A binder to this site on the concanavalin A-like lectin/glucanase from Agaricomycetes faces a mixed chemical surface: strands rich in tryptophan and tyrosine, interspersed with polar and acidic groups and bordered by largely polar loops. It has to cover rings while making up for the water it strips from their polar neighbours.

Target sequence: MRSFLFLFYLLSLAAAADWYTVEWDATTFTAMSGDMLVPDLPTPGGTPYVWPGLQSNNGVLQAVLDGRSGTWWIGDGFYGTPSLSWGNGFNVYPGDTVHFEFSVSGTEWTCTLSSGSSSASTVLNVTGSTMNRAIFAVELYDVAFDFGPIIYSNIKITATTAASGWCGSWPHLGSYPFTVTGTTASGNICSIASIRQNSAT

Starting antibody Fv: VH: EVQLVQSGAEVKKPGSSVKVSCKASGGTFRNYEISWVRQAPGQGLEWMGAIFPALDVANYAQKFQGRVTITADESTSTAYMELSSLRSEDTAVYYCARSLRFDGKSPYWGQGTLVTVSS VL: NFMLTQPHSVSESPGKTVTISCTRSSGSNRAFFVQWYQQRPGSAPTTVIYENNKRPSGVPDRFSGSIDSSSNSASLTISGLKTEDEADYYCQSDDGGSSHWVFGGGTKLTVL

Predicted structure:
């Protein structure tokens, strides 16, 4: 590969799309909660999404920190089949803490977001879905990851199976450094003190 | 530069199925949404559904739910749209388009595939 | 869960300016983005405007887009109209969080 071609390839990857995750896999997840520290705003002009979520083979239930308008907005929804309209959300600002909660009863997922005096709650009926992946994602389009770290704290992930079997292994995607600190398996609950996803430089 | 190249025209009988391919080049395949849009003769554009390969998740327009299946093969950078139980009103040009998920940002379009459904 | 309404046709003379409207039937809790596509007979659509007012590389600056949130509408404006601009024009949007696309019905631009 020539040096010019390699340079263009690197610039294309940095300017097009980046997808970075820290994940947990189990047979069936039934709840997830935690706190997300709202990061600084990235350089304008691109589309930054930062989100925790629960994934099935039919879609992903997610709380998306959306920065595409040059401000942070947080909202929850389900991307996939069935196709469901997203719930209400609210603006958040760097340094705010967003508390997120996902839980299920039958096929109905309740998704709750709060930060200070702002809150939103959404009920999504997700038929035919078994959530088997918990994801903490940084999803970037035409924006450099220069606004980190992304910090989560007080995380709990609940499955139908004993957490000792899955809590201690976190697959990941992408090349940026991250840390997972203070994992504790107790019954079906994986408690995680902190997840830190570091930005470039 | 992103290019989307679709499979060739097809002639089908009512009641059969058609599978149209869309091969993407010039970019990261898995990180973008591939939408399928059709256009019957003399008619406007109609969105059928999409796939997001990174999650292997498809999203379908309600009108086509149950008849359309959209899939992706990351190893060949190719998306597929299969429409079953074909009727004469399914005669159309079928397009694929690449965009971001959520907002349709800056889509690139394939050249179109004519599917003719006739007895 | 919304519709986009466009005029069926518009016409104008070469060198003049034309504006094509696109009205959304209901508002959104989140800012939404409107795309505009040009389609010549027998050809695939091409993007002329994305994210309300941005032009892809290669689209002339005489194409511009705008949005008016108070009226739930978007506009495509073509100045310095050329005969090659004669085409069908479609607006498209989604509701900001789903990938469910909605197209307007299309507008036939005639350059007289």
């Amino acid at each position: 590969m020539r040096s010019f071609l390699f340079l263009f390839y690197l610039l294309s990857l940095a300017a097009a799309a980046d997808w970075y995750t820290v994940e947990w896999d189990a047979t069936t997840f039934t709840a997830m909660s935690g706190d997300m520290l709202v990061p600084d705003l990235p350089t304008p002009g691109g589309t930054p999404y930062v989100w925790p979520g629960l994934q099935s083979n039919n879609g992903v239930l997610q709380a998306v920190l959306d920065g595409r308008s040059g401000t942070w907005w947080i909202g929850d929804g389900f991307y996939g089949t069935p196709s469901l309209s997203w719930g209400n959300g609210f603006n958040v600002y760097p340094g705010d803490t967003v508390h997120f909660e996902f839980s299920v009863s039958g096929t109905e997922w309740t998704c709750t977001l709060s930060s200070g005096s702002s809150s939103a709650s959404t009920v999504l009926n997700v038929t035919g879905s078994t959530m088997n992946r918990a994801i903490f994602a940084v999803e970037l389009y035409d924006v450099a990851f220069d606004f980190g770290p992304i910090i989560y704290s007080n995380i709990k992930i609940t499955a139908t199976t004993a957490a000792s079997g899955w809590c201690g292994s976190w697959p990941h995607l992408g090349s940026y450094p991250f840390t997972v600190t203070g994992t504790t398996a107790s019954g079906n609950i994986c408690s995680i003190a902190s997840i830190r996803q570091n930005s470039a430089t | 530069e992103v290019q989307l190249v679709q499979s060739g025209a097809e002639v089908k009988k009512p009641g059969s199925s058609v599978k149209v391919s869309c091969k993407a080049s010039g970019g990261t395949f898995r990180n973008y949404e591939i939408s399928w849009v059709r256009q019957a003769p003399g008619q406007g554009l109609e969105w059928m559904g999409a796939i997001f390969p990174a999650l292997d998740v498809a999203n379908y327009a309600q009108k086509f739910q149950g008849r359309v299946t959209i899939t992706a093969d990351e190893s060949t950078s190719t998306a597929y749209m299969e429409l079953s139980s074909l009727r004469s009103e399914d005669t159309a040009v079928y397009y694929c388009a690449r965009s971001l998920r959520f907002d349709g940002k800056s889509p690139y379009w394939g050249q179109g595939t004519l599917v003719t459904v006739s007895s | 869960n919304f519709m986009l309404t466009q005029p069926h046709s518009v016409s104008e003379s070469p060198g003049k300016t034309v504006t094509i409207s696109c009205t959304r039937s209901s508002g959104s809790n989140r800012a939404f983005f409107v795309q505009w596509y040009q389609q010549r007979p027998g050809s695939a659509p091409t993007t002329v405007i994305y994210e309300n007012n941005k032009r892809p590389s290669g689209v002339p600056d005489r194409f511009s887009g705008s949005i008016d949130s108070s009226s739930n509408s978007a506009s495509l404006t073509i100045s310095g109209l050329k005969t090659e601009d004669e085409a069908d024009y479609y607006c498209q949007s989604d509701d900001g969080g789903s990938s469910h696309w909605v197209f307007g019905g299309g507008t036939k631009l005639t350059v007289l």

All structures and outcomes here are computed predictions, untested by experiment. Antibody residues are marked HC (heavy chain) or LC (light chain), and unmarked residues belong to the target. Numbering is sequential along each chain. Each mutant is made from the current lead, initially the starting Fv, and compared with it.

The first mutant, HC N59S with HC F102A, ranks far lower. HC Asn59 only grazes Gly80, Thr81 and Ser83, whereas HC Phe102 in CDR-H3 rests against Tyr49 and Trp86. The mutant has no reliable pose. Losing the ring's hydrophobic bulk is a plausible cause, but neither replacement is tested alone.

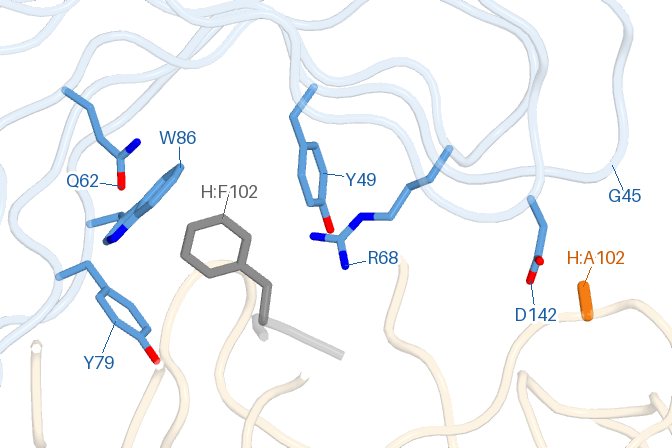
HC F102A overlaid on the earlier pose near Tyr49 and Trp86, with the old side chain gray, the new one orange and target residues blue. Each close-up shows one of several predicted models, with close polar atoms joined by dashes; the text follows the consensus of the predictions, so the two can differ.

For HC V57H with HC R101D, the predicted effect is strongly negative. HC Val57 lies against Gly59, Tyr79 and Gly80. HC Arg101 forms a salt bridge with Glu139, hydrogen-bonds to Gln62 and touches Tyr79. No dependable complex emerges. Aspartate would probably repel Glu139, although the larger, more polar histidine may share the blame.

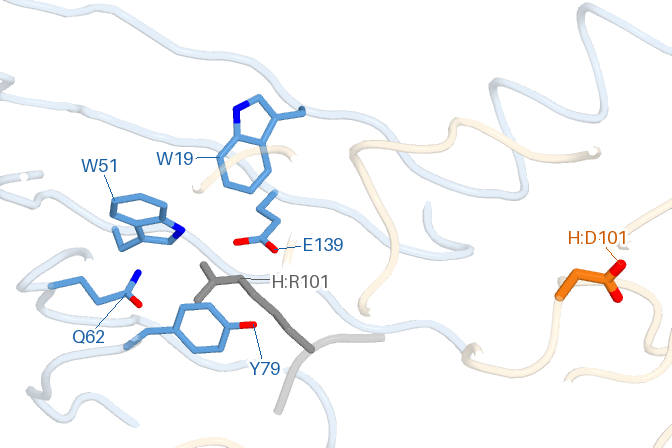
HC R101D overlaid on the earlier pose, with Gln62, Tyr79 and Glu139.

LC G97I, in CDR-L3, ranks lower. Glycine's backbone hydrogen bond to Trp86 gives way to isoleucine packing against Val64 and Trp86, while HC Asn31 gains a hydrogen bond to the Ala17 backbone. These gains apparently fail to repay the lost bond or the cost of fitting a branched side chain into this loop.

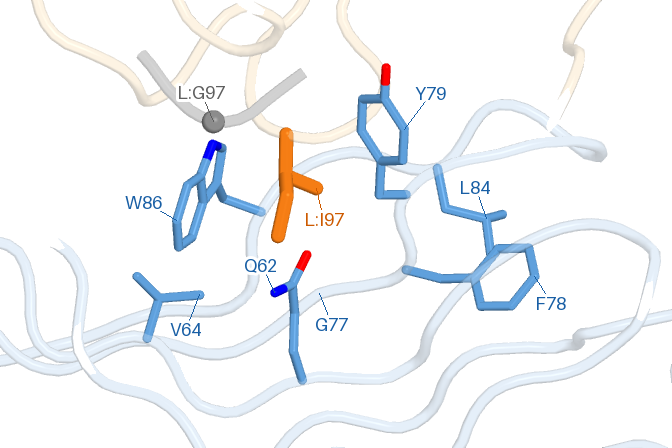
LC G97I beside Val64 and Trp86.

The replacement HC L55H has a large negative predicted effect. This CDR-H2 leucine nestles against Trp19, Gln55 and Val60, and the histidine mutant cannot be placed with confidence. A flat, polar imidazole seems a poor substitute for an aliphatic group on this mostly hydrophobic patch.

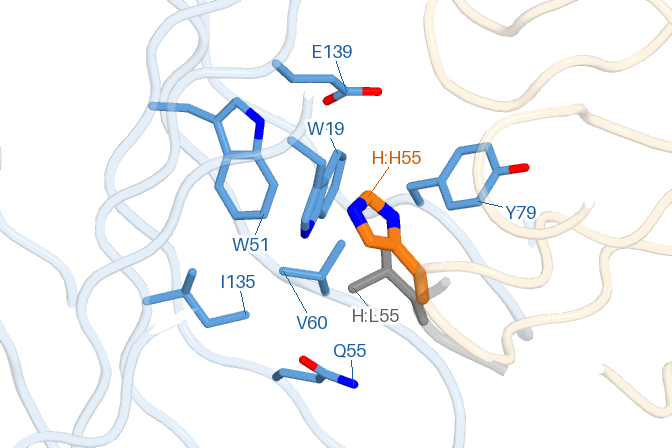
HC L55H overlaid on the earlier pose, with Trp19, Gln55 and Val60.

With HC Y32W, the design ranks far lower. The CDR-H1 tyrosine leans on Tyr141, but tryptophan leaves the binding geometry uncertain. Because both are aromatic, the trouble may lie in the indole's size or the missing hydroxyl.

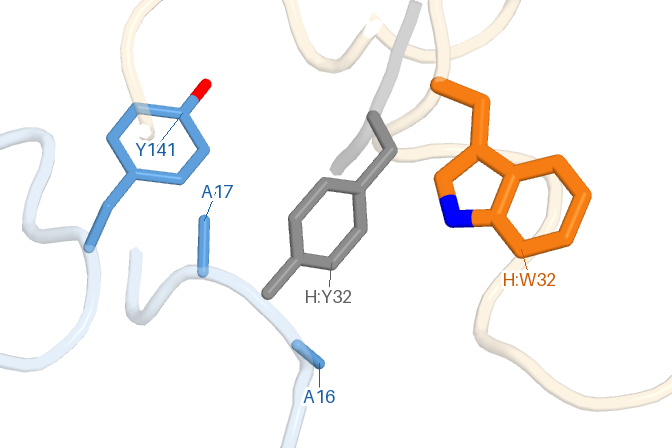
HC Y32W near Ala16, Ala17 and Tyr141.

HC V57I ranks higher and becomes the current lead. Where valine meets Gly59, Tyr79 and Gly80, isoleucine keeps the first two and trades Gly80 for Asn58 and Val60. One extra carbon probably lets CDR-H2 fill this surface better while preserving a branched, nonpolar side chain.

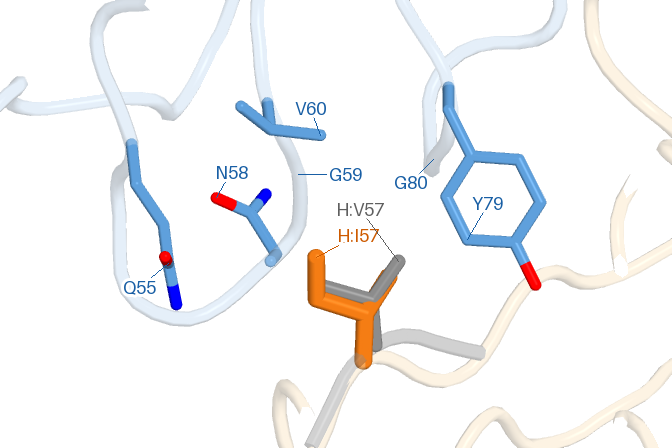
HC V57I among Asn58, Gly59, Val60 and Tyr79.

The predicted effect of HC F52Y is strongly negative. Either ring at this CDR-H2 position contacts Trp19 and Tyr79, and tyrosine adds hydrogen bonds to Trp19, Glu139 and Tyr141. The contacts therefore do not explain the result. Burying the hydroxyl may cost more than its bonds return, a reminder that extra hydrogen bonds need not improve a design.

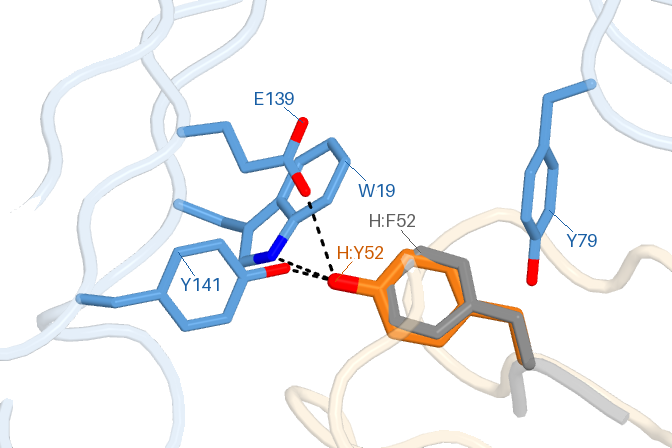
HC F52Y with Trp19, Tyr79, Glu139 and Tyr141.

Combining HC E33W and HC N59T gives a mutant that ranks far lower. In the current lead, HC Glu33 hydrogen-bonds to Tyr79, and HC Asn59 touches Gly80 and bonds to the backbone of Gly80 and Thr81. The mutant yields no trustworthy pose. A bulky indole or a shorter threonine could each disrupt these polar links, and their effects cannot be separated.

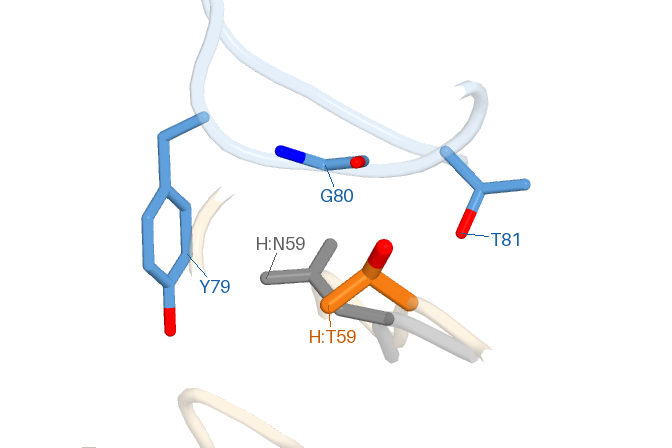
HC N59T overlaid on the earlier pose, with Tyr79, Gly80 and Thr81.

For HC F102L with LC G97S, the predicted effect is positive, and both are carried forward. HC Phe102 contacts Tyr49, Tyr79 and Trp86, whereas leucine settles against Tyr49 and Val64. LC Gly97, by now only brushing Trp86, becomes a serine that hydrogen-bonds to Ser83 and lies against Ser83 and Leu84. Leucine plausibly retains useful hydrophobic bulk while serine suits the polar loop, but the credit belongs to the pair.

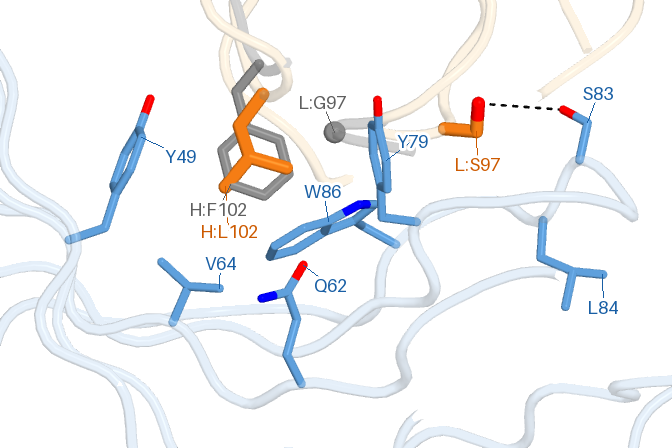
HC F102L and LC G97S with Tyr49, Val64, Ser83 and Leu84.

HC L100G ranks lower. The CDR-H3 leucine covers Thr47 and Tyr141, while glycine makes no lasting contact. LC Arg30 also ceases to sit near the like-charged Arg68, but any relief seems outweighed by lost packing and perhaps a floppier loop.

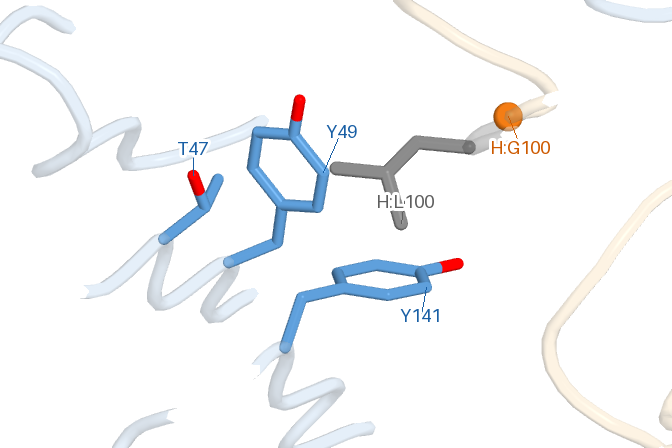
HC L100G near Thr47, Tyr49 and Tyr141.

A strongly negative predicted effect follows from HC R101E. Arginine's links to Glu139, Gln62 and Tyr79 give way to an ill-defined complex. Here the charge reversal is made alone, supporting the inference that an acid is unwelcome opposite Glu139.

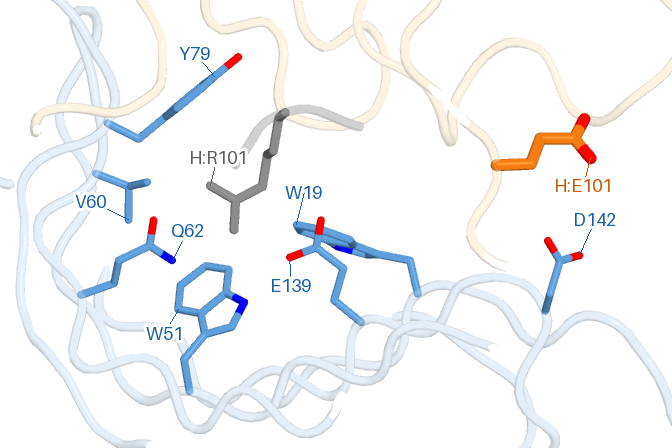
HC R101E overlaid on the earlier pose, with Gln62, Tyr79 and Glu139.

At the same position, HC R101Y ranks far lower. Tyrosine could in principle pack against Tyr79 and donate a hydrogen bond, yet no credible pose results. Avoiding negative charge thus appears insufficient: all the replacements here are consistent with a need for arginine's reach and its pairing with Glu139.

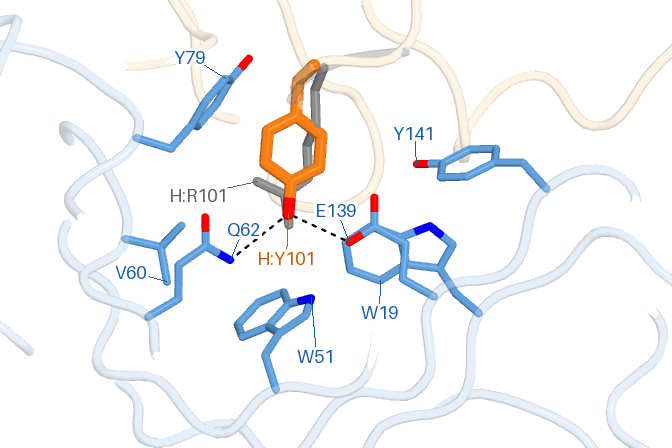
HC R101Y among Trp51, Gln62, Tyr79 and Glu139.

LC A31P ranks higher and joins the current lead. The CDR-L1 alanine has no persistent target contact, whereas proline sits against Trp73 and accepts a hydrogen bond from Arg68 through its backbone. Elsewhere, HC Asn31 bonds to the Ala17 backbone and the HC Arg101 backbone bonds to Tyr49, while packing is lost between HC Ala54 and Trp19 and between HC Leu55 and Gln55. Proline may hold the loop in a suitable shape and subtly reseat the Fv.

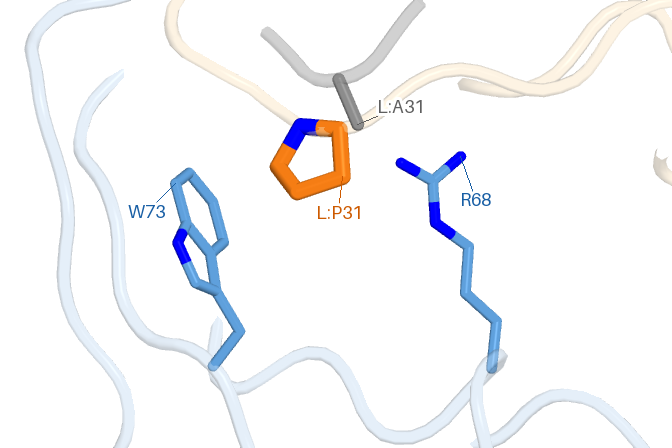
LC A31P beside Arg68 and Trp73.

For HC T28V with LC P31W, the predicted effect is negative. Both threonine and valine at HC 28 merely skim Ala17. LC Trp31 still reaches Trp73 but lacks the backbone bond to Arg68. HC Leu55 regains its packing against Gln55, while the HC Arg101 backbone bond to Tyr49 and a salt bridge from LC Arg30 to Asp66 disappear. Losing proline's restraint is the likelier cause, although it is not isolated.

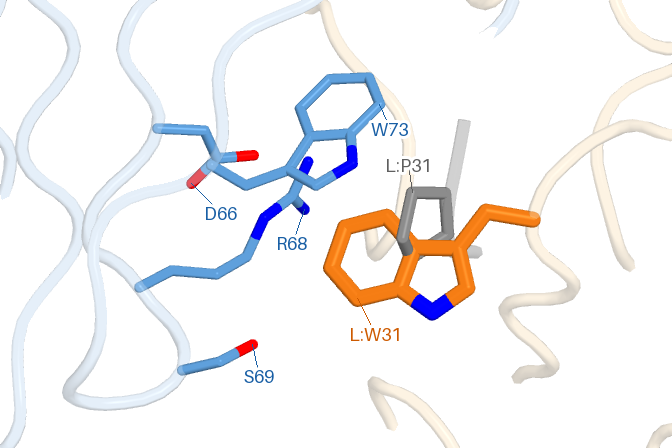
LC P31W with Asp66, Arg68, Ser69 and Trp73.

The best design overall carries HC V57I, HC F102L, LC A31P and LC G97S. It ranks far higher than the starting Fv, and its interface is predicted with confidence.

Final sequence: VH: EVQLVQSGAEVKKPGSSVKVSCKASGGTFRNYEISWVRQAPGQGLEWMGAIFPALDIANYAQKFQGRVTITADESTSTAYMELSSLRSEDTAVYYCARSLRLDGKSPYWGQGTLVTVSS VL: NFMLTQPHSVSESPGKTVTISCTRSSGSNRPFFVQWYQQRPGSAPTTVIYENNKRPSGVPDRFSGSIDSSSNSASLTISGLKTEDEADYYCQSDDGSSSHWVFGGGTKLTVL

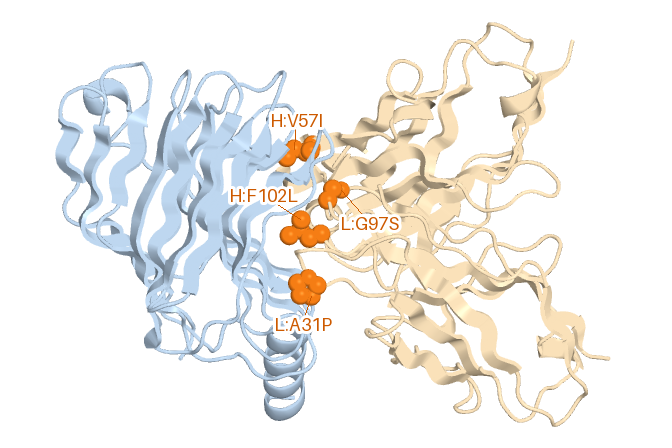
The whole final complex, with the target pale blue, the binder pale orange and side chains that differ from the start as orange spheres.

For this target, the predictions favor arginine at HC 101, paired with Glu139 and Gln62, amid closely fitted hydrophobic groups. These are phenylalanine at HC 52 and leucine at HC 55 against Trp19, isoleucine at HC 57 against Val60 and Tyr79, and tyrosine at HC 32 and leucine at HC 100 against Tyr141. Proline is favored at LC 31, beside Arg68 and Trp73. Leucine at HC 102 and serine at LC 97 are supported only as a pair, as is keeping the polar HC Glu33 and HC Asn59. The predictions disfavor an acid or tyrosine at HC 101, added polarity at HC 52 or HC 55, tryptophan at HC 32, a bulky branched group at LC 97, and removal of the side chain at HC 100.